Biochemist: The target is a DUF4262 domain-containing protein from Croceicoccus marinus: MPTALEFEDSDLDPREREFLTEIRKYGWFNTRVFDPDQIEPDFSYSTGIFESVGFPEIIVFSLPKQVSHDILWDIYRDLADGKSFASRTKIPGILGNHDAVLMPVAKSKYGEHLGWSQRFYRGDDFPCLQLIWPDREGLFPWEAYFDQSFVDDQPDLSGIGWGNLKIE

The starting minibinder, 76 residues long, is: MAFRFRNTLSDEEVLRRYREHLARWRGHLARVAALAPELARPPRRRADDQPTLVPAIDPNAKTPADRFRYAVLVPR

Backbone model:
Amino acid sequence: MPTALEFEDSDLDPREREFLTEIRKYGWFNTRVFDPDQIEPDFSYSTGIFESVGFPEIIVFSLPKQVSHDILWDIYRDLADGKSFASRTKIPGILGNHDAVLMPVAKSKYGEHLGWSQRFYRGDDFPCLQLIWPDREGLFPWEAYFDQSFVDDQPDLSGIGWGNLKIE
Amino acid sequence: MAFRFRNTLSDEEVLRRYREHLARWRGHLARVAALAPELARPPRRRADDQPTLVPAIDPNAKTPADRFRYAVLVPR
């Protein structure tokens, strides 16, 4: 599949060159996004994971930048070592004290959230999962008794609603 | 269409706005940050894990009132 790695340096600005240089060197790039109007939560997302190791790109909301970076880096290293991760189910091995859930991101959500990945893949023909983290009791936003103080920290990017999906 | 994208803000200005954003959103970020140690794996340290902070522009952002991006170089 053609990606932005095929572009010549003369067609790129310095930030685009650095972005591609890092993907060539490390296999992926972490983009952190913030909303200066504070309407939407901060998030981090990957570009290059799919090209490099065949696993979906990953978006994660609200966690501090360095925490999300460390989590995504560890996921990438595990993938590069031949591990894989199931989606739509609680899985260990991503977070330290709790399970996580990897939930598909609807294509309709790409334009608002995955701008560098859309440019890298030259369109929407790449998969993306949202890394969803639980509250202190290990409950997820779709579960009863989920701590409501965290309800706005993780938007539902599934397109159909997490409550309408079977999550194991 | 080529990898087309116009930056309207300097790296320094994006970083300044991001620091201002963190200061304004301190309470919300502090609440989530207090949860983060329970979610994170134990810290790892590698000799080549030194991040370089490089602001990135959101390709979908407009000027003004743009969302700002904050890129982190990915060490091995």

What is the site like?

Structural biologist: The target offers a hydrophobic patch around Leu63, Trp133 and Phe150, a strand carrying Phe34, and an acidic loop from Asp35 to Asp42. Every structure and outcome here is computed, with nothing measured in a lab. Each design is made from, and compared with, the best so far, called the template.

Biochemist: What does L35E do? The binder's Leu35, in its helix, rests against target Trp133, Asp135, Arg136 and Phe150.

Structural biologist: Predicted affinity decreases sharply, and the binder can no longer be placed reliably. Burying a charge against those aromatic rings is probably costly.

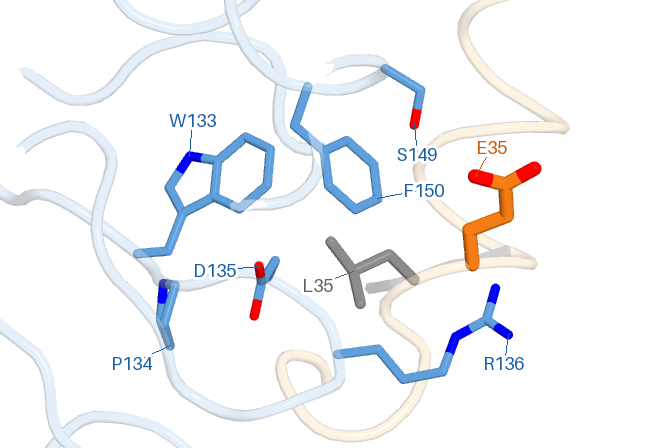
L35E near target Trp133, Arg136 and Phe150, with the old side chain gray, the new one orange and target residues blue. Dashes in these pictures mark polar contacts in a single prediction; the text goes by what most predictions agree on, which may be fewer bonds.

Biochemist: And L29K? Leu29, on the same binder helix, has no consistent partner.

Structural biologist: There is a large increase in predicted affinity, and this becomes the template. The binder shifts, and its Lys29 forms a salt bridge with target Asp42. Pairing with the acidic loop apparently outweighs the nearby positive charge of target Arg32.

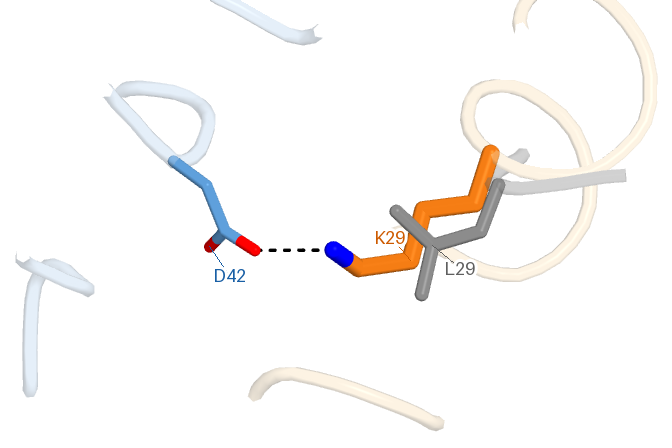
L29K beside target Asp42.

Biochemist: What about E38Y? The binder's helical Glu38 makes a salt bridge with target Arg136 and a backbone hydrogen bond to Asn97.

Structural biologist: Predicted affinity decreases, so glutamate stays. Tyrosine keeps the hydrogen bond and lies against target Asn97, His98 and Arg136 in a shifted pose, but that packing seems not to replace the charge pair.

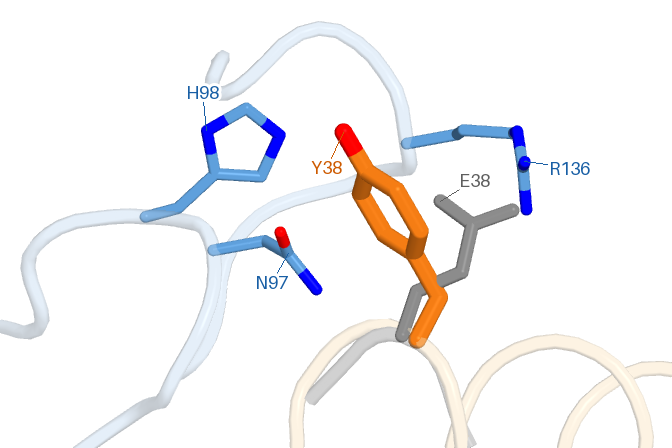
E38Y with target Asn97, His98 and Arg136.

Biochemist: Arg17 in the binder helix touches target Pro36 and pairs with Asp37. How does R17H fare?

Structural biologist: It brings a large decrease in predicted affinity and is dropped. The binder moves, and histidine only grazes target Phe34. Shorter and mostly neutral, it probably suits the acidic loop less well.

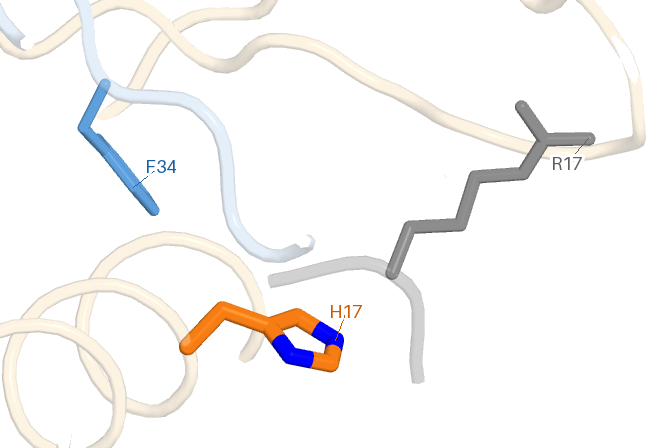
R17H near target Phe34, with the old binder overlaid on the new pose.

Biochemist: And A56V, where the binder's loop alanine just brushes target Glu18?

Structural biologist: Predicted affinity decreases steeply, so alanine stays. Valine lightly touches target Phe34, and the pose changes, separating binder Arg17 from target Asp37. That rearrangement may matter, since the local contacts explain little.

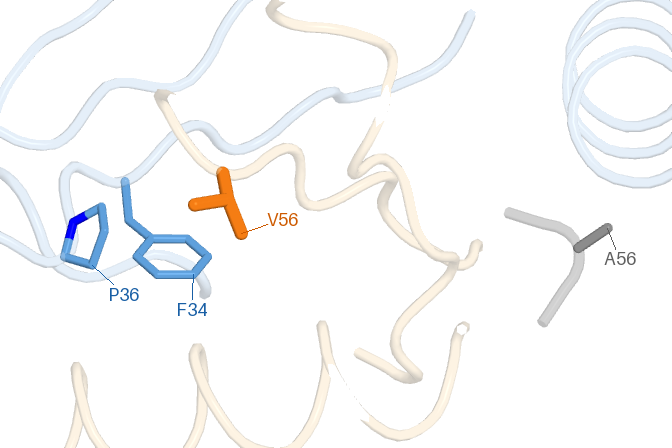
A56V near target Phe34 and Pro36, with the old binder overlaid on the new pose.

Biochemist: What of H21R/V54E? The binder's helical His21 sits against target Phe34, Pro41 and Asp42, while its strand residue Val54 has no stable contact.

Structural biologist: The pair greatly decreases predicted affinity and is discarded. No dependable pose emerges, and the effects of the two changes cannot be separated.

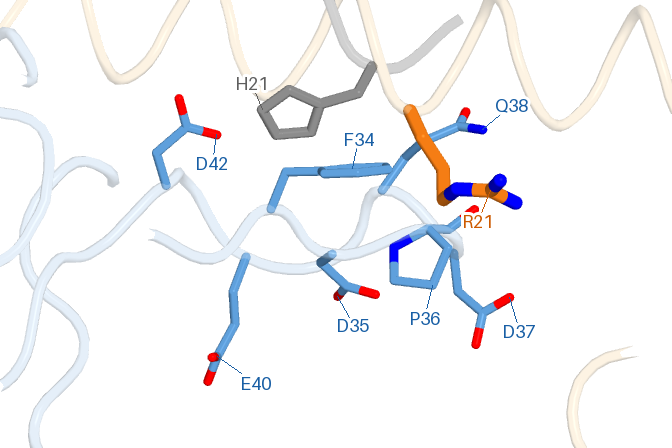
H21R overlaid on the earlier pose, near target Phe34, Asp35 and Asp42.

Biochemist: Pro59, in a binder loop, makes no lasting contact. What happens with P59H?

Structural biologist: Predicted affinity increases, and the change joins the template. In a shifted pose, histidine hydrogen-bonds to target Asp35 and touches Asp37. The acidic loop likely favors a hydrogen-bond donor, which proline lacks.

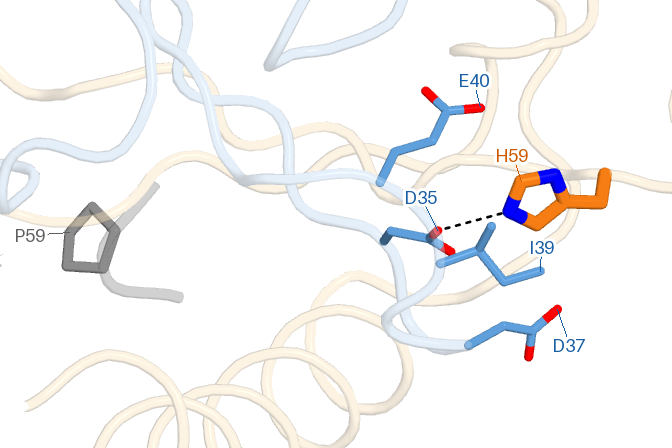
P59H near target Asp35, Asp37 and Glu40, with the old binder overlaid on the new pose.

Biochemist: How about W25T? The binder's helical Trp25 leans on target Gln38 and Pro41.

Structural biologist: Predicted affinity decreases sharply, so tryptophan remains. Threonine reaches only target Gln38, and the binder repositions. Lost packing may contribute when nothing compensates for it.

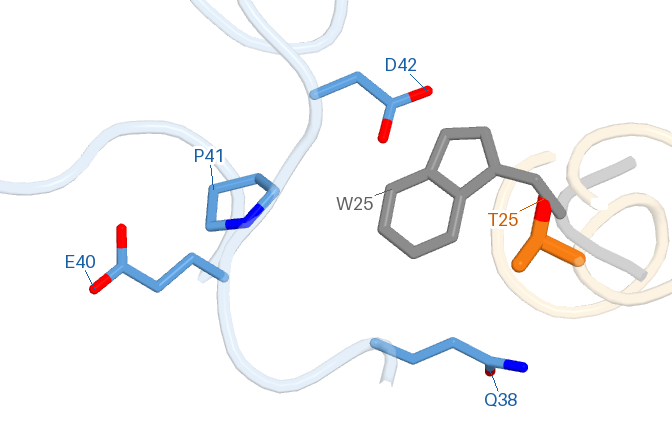
W25T with target Gln38, Glu40, Pro41 and Asp42.

Biochemist: And F5N/V32I? The binder's loop residue Phe5 contacts target Glu16, Trp116 and Arg119. Its helical Val32 nestles among target Ser62, Leu63, Trp133, Phe150 and Asp153.

Structural biologist: Together they increase predicted affinity, and both are carried forward. Asparagine has no regular partner, while isoleucine keeps all of valine's neighbors. Its extra carbon may fill the hydrophobic patch better, though neither change can take the credit alone.

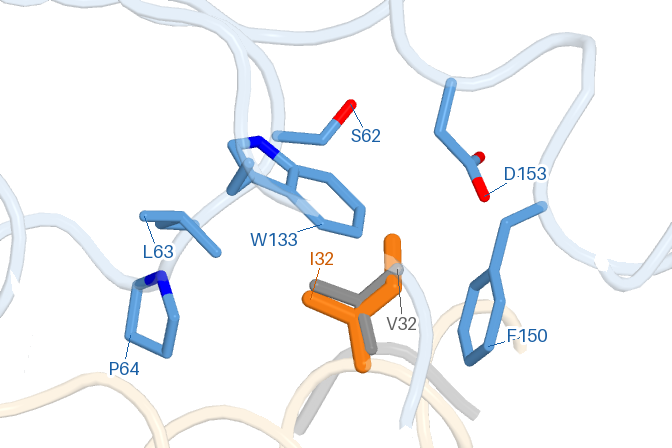
V32I among target Leu63, Trp133, Phe150 and Asp153.

Biochemist: What does A2P/N7Q do? Neither of these binder loop residues steadily touches the target.

Structural biologist: The decrease in predicted affinity is large, and the template stands. The new residues find no steady partners either. Binder Trp25 and Arg76 lose some packing, but the contacts don't explain why.

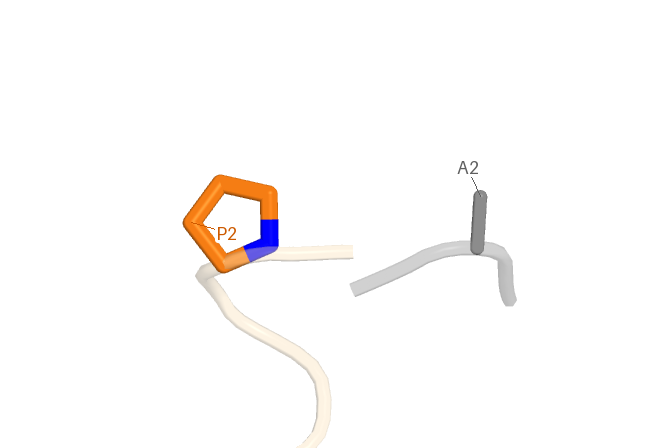
A2P, with the old binder overlaid on the new pose and no target residue close enough to draw.

Biochemist: And W25V/D48P? Binder Trp25 now hydrogen-bonds to target Asp42 and touches Pro64, while Asp48, in a binder loop, has no settled contact.

Structural biologist: Predicted affinity is about unchanged, and neither change is kept. Valine only skims target Gln38, whereas proline settles against target Tyr26 and Trp73. That aromatic packing might offset losing tryptophan, but proline's effect isn't isolated.

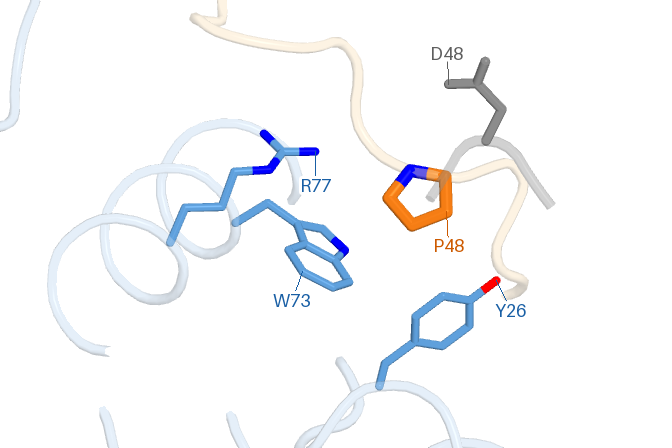
D48P with target Tyr26, Trp73 and Arg77.

Biochemist: The binder's helical Ala36 touches target Pro64. What follows from A36G?

Structural biologist: A decrease in predicted affinity, so alanine is retained. Glycine makes only faint contact with target Leu63, Pro64 and Val67. Removing the methyl group probably costs both packing and helix stability.

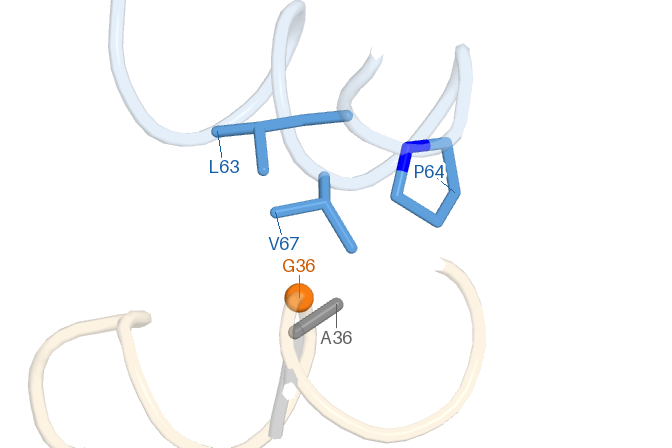
A36G beside target Leu63, Pro64 and Val67.

Biochemist: What about R76E? The binder's terminal Arg76 hydrogen-bonds to target His69 and forms a salt bridge with Asp70.

Structural biologist: Predicted affinity decreases greatly, and arginine stays. The pose shifts and glutamate holds neither partner, plausibly because target Asp70 repels it.

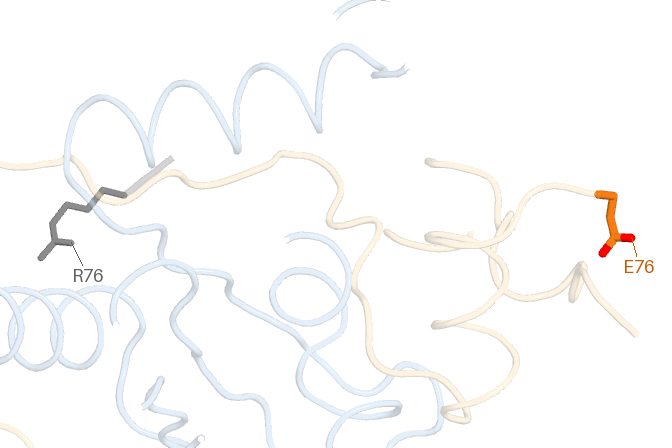
R76E, with the old binder overlaid on the new pose and no target residue within drawing range.

Biochemist: And R24P? Arg24, within the binder helix, lies against target Gln38.

Structural biologist: This design shows a steep decrease in predicted affinity and is set aside. It has no reliable placement. Proline cannot donate a backbone hydrogen bond, so it likely disrupts the helix that carries much of the interface.

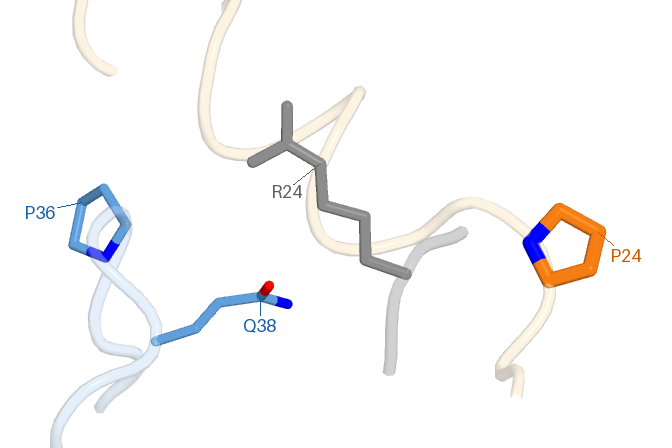
R24P overlaid on the earlier pose, near target Pro36 and Gln38.

Biochemist: How does R45K fare? Arg45, in a binder loop, just grazes target Arg77.

Structural biologist: Predicted affinity decreases sharply, so the template is kept. Lysine preserves the charge and has no consistent contact. The contacts don't account for so large an effect.

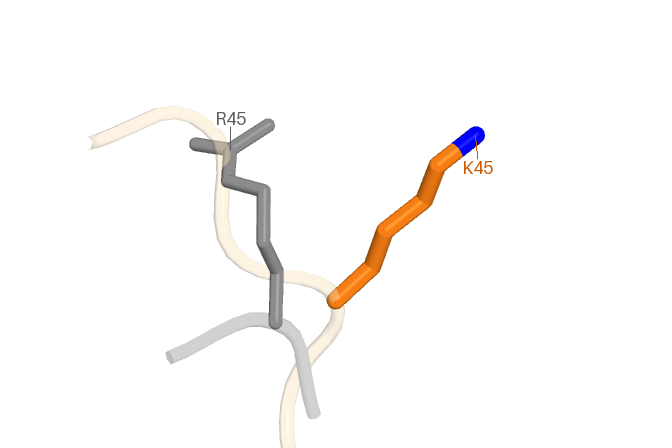
R45K, with the old binder overlaid on the new pose and no target residue near enough to show.

Biochemist: Which design is best overall?

Structural biologist: The one carrying F5N/L29K/V32I/P59H, with a confidently modelled interface and a large increase in predicted affinity over the start: MAFRNRNTLSDEEVLRRYREHLARWRGHKARIAALAPELARPPRRRADDQPTLVPAIDHNAKTPADRFRYAVLVPR

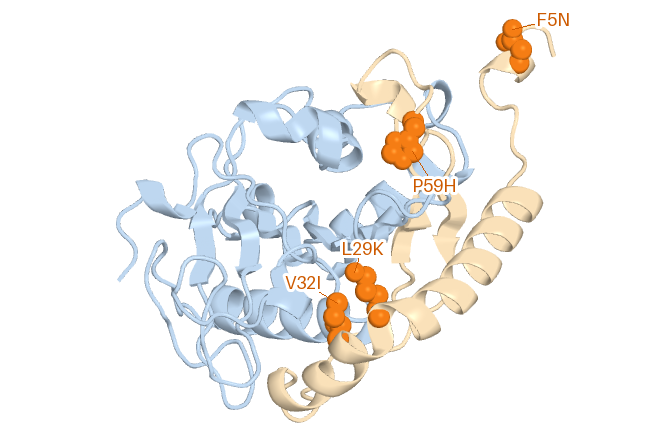
The final complex, with the target pale blue, the binder pale orange and the side chains changed from the start as orange spheres.

Biochemist: So what does this target want from a binder?

Structural biologist: The predictions favor an unbroken helix presenting nonpolar Ile32, Leu35, Ala36 and Leu39 to the patch around target Leu63, Pro64, Trp133 and Phe150. At its edge, they favor an acidic Glu38 opposite target Arg136.

Near the target's acidic residues, they favor positive charges and hydrogen-bond donors. In the best design, binder Lys29 pairs with target Asp153, having first paired with Asp42, while binder His21, His59 and Arg76 meet target Asp42, Asp35 and Asp70 respectively. Binder Leu53, Pro55 and Ile57 add backbone hydrogen bonds along the target's strand, though no change probes them directly.

The predictions also favor keeping the binder's long Arg17, bulky Trp25 and small Ala56. They argue against a charge in the hydrophobic patch, an acid facing target Asp70, and proline or glycine at the helix positions tried. Even binder residues with little contact, such as Arg45, should not be assumed free to change.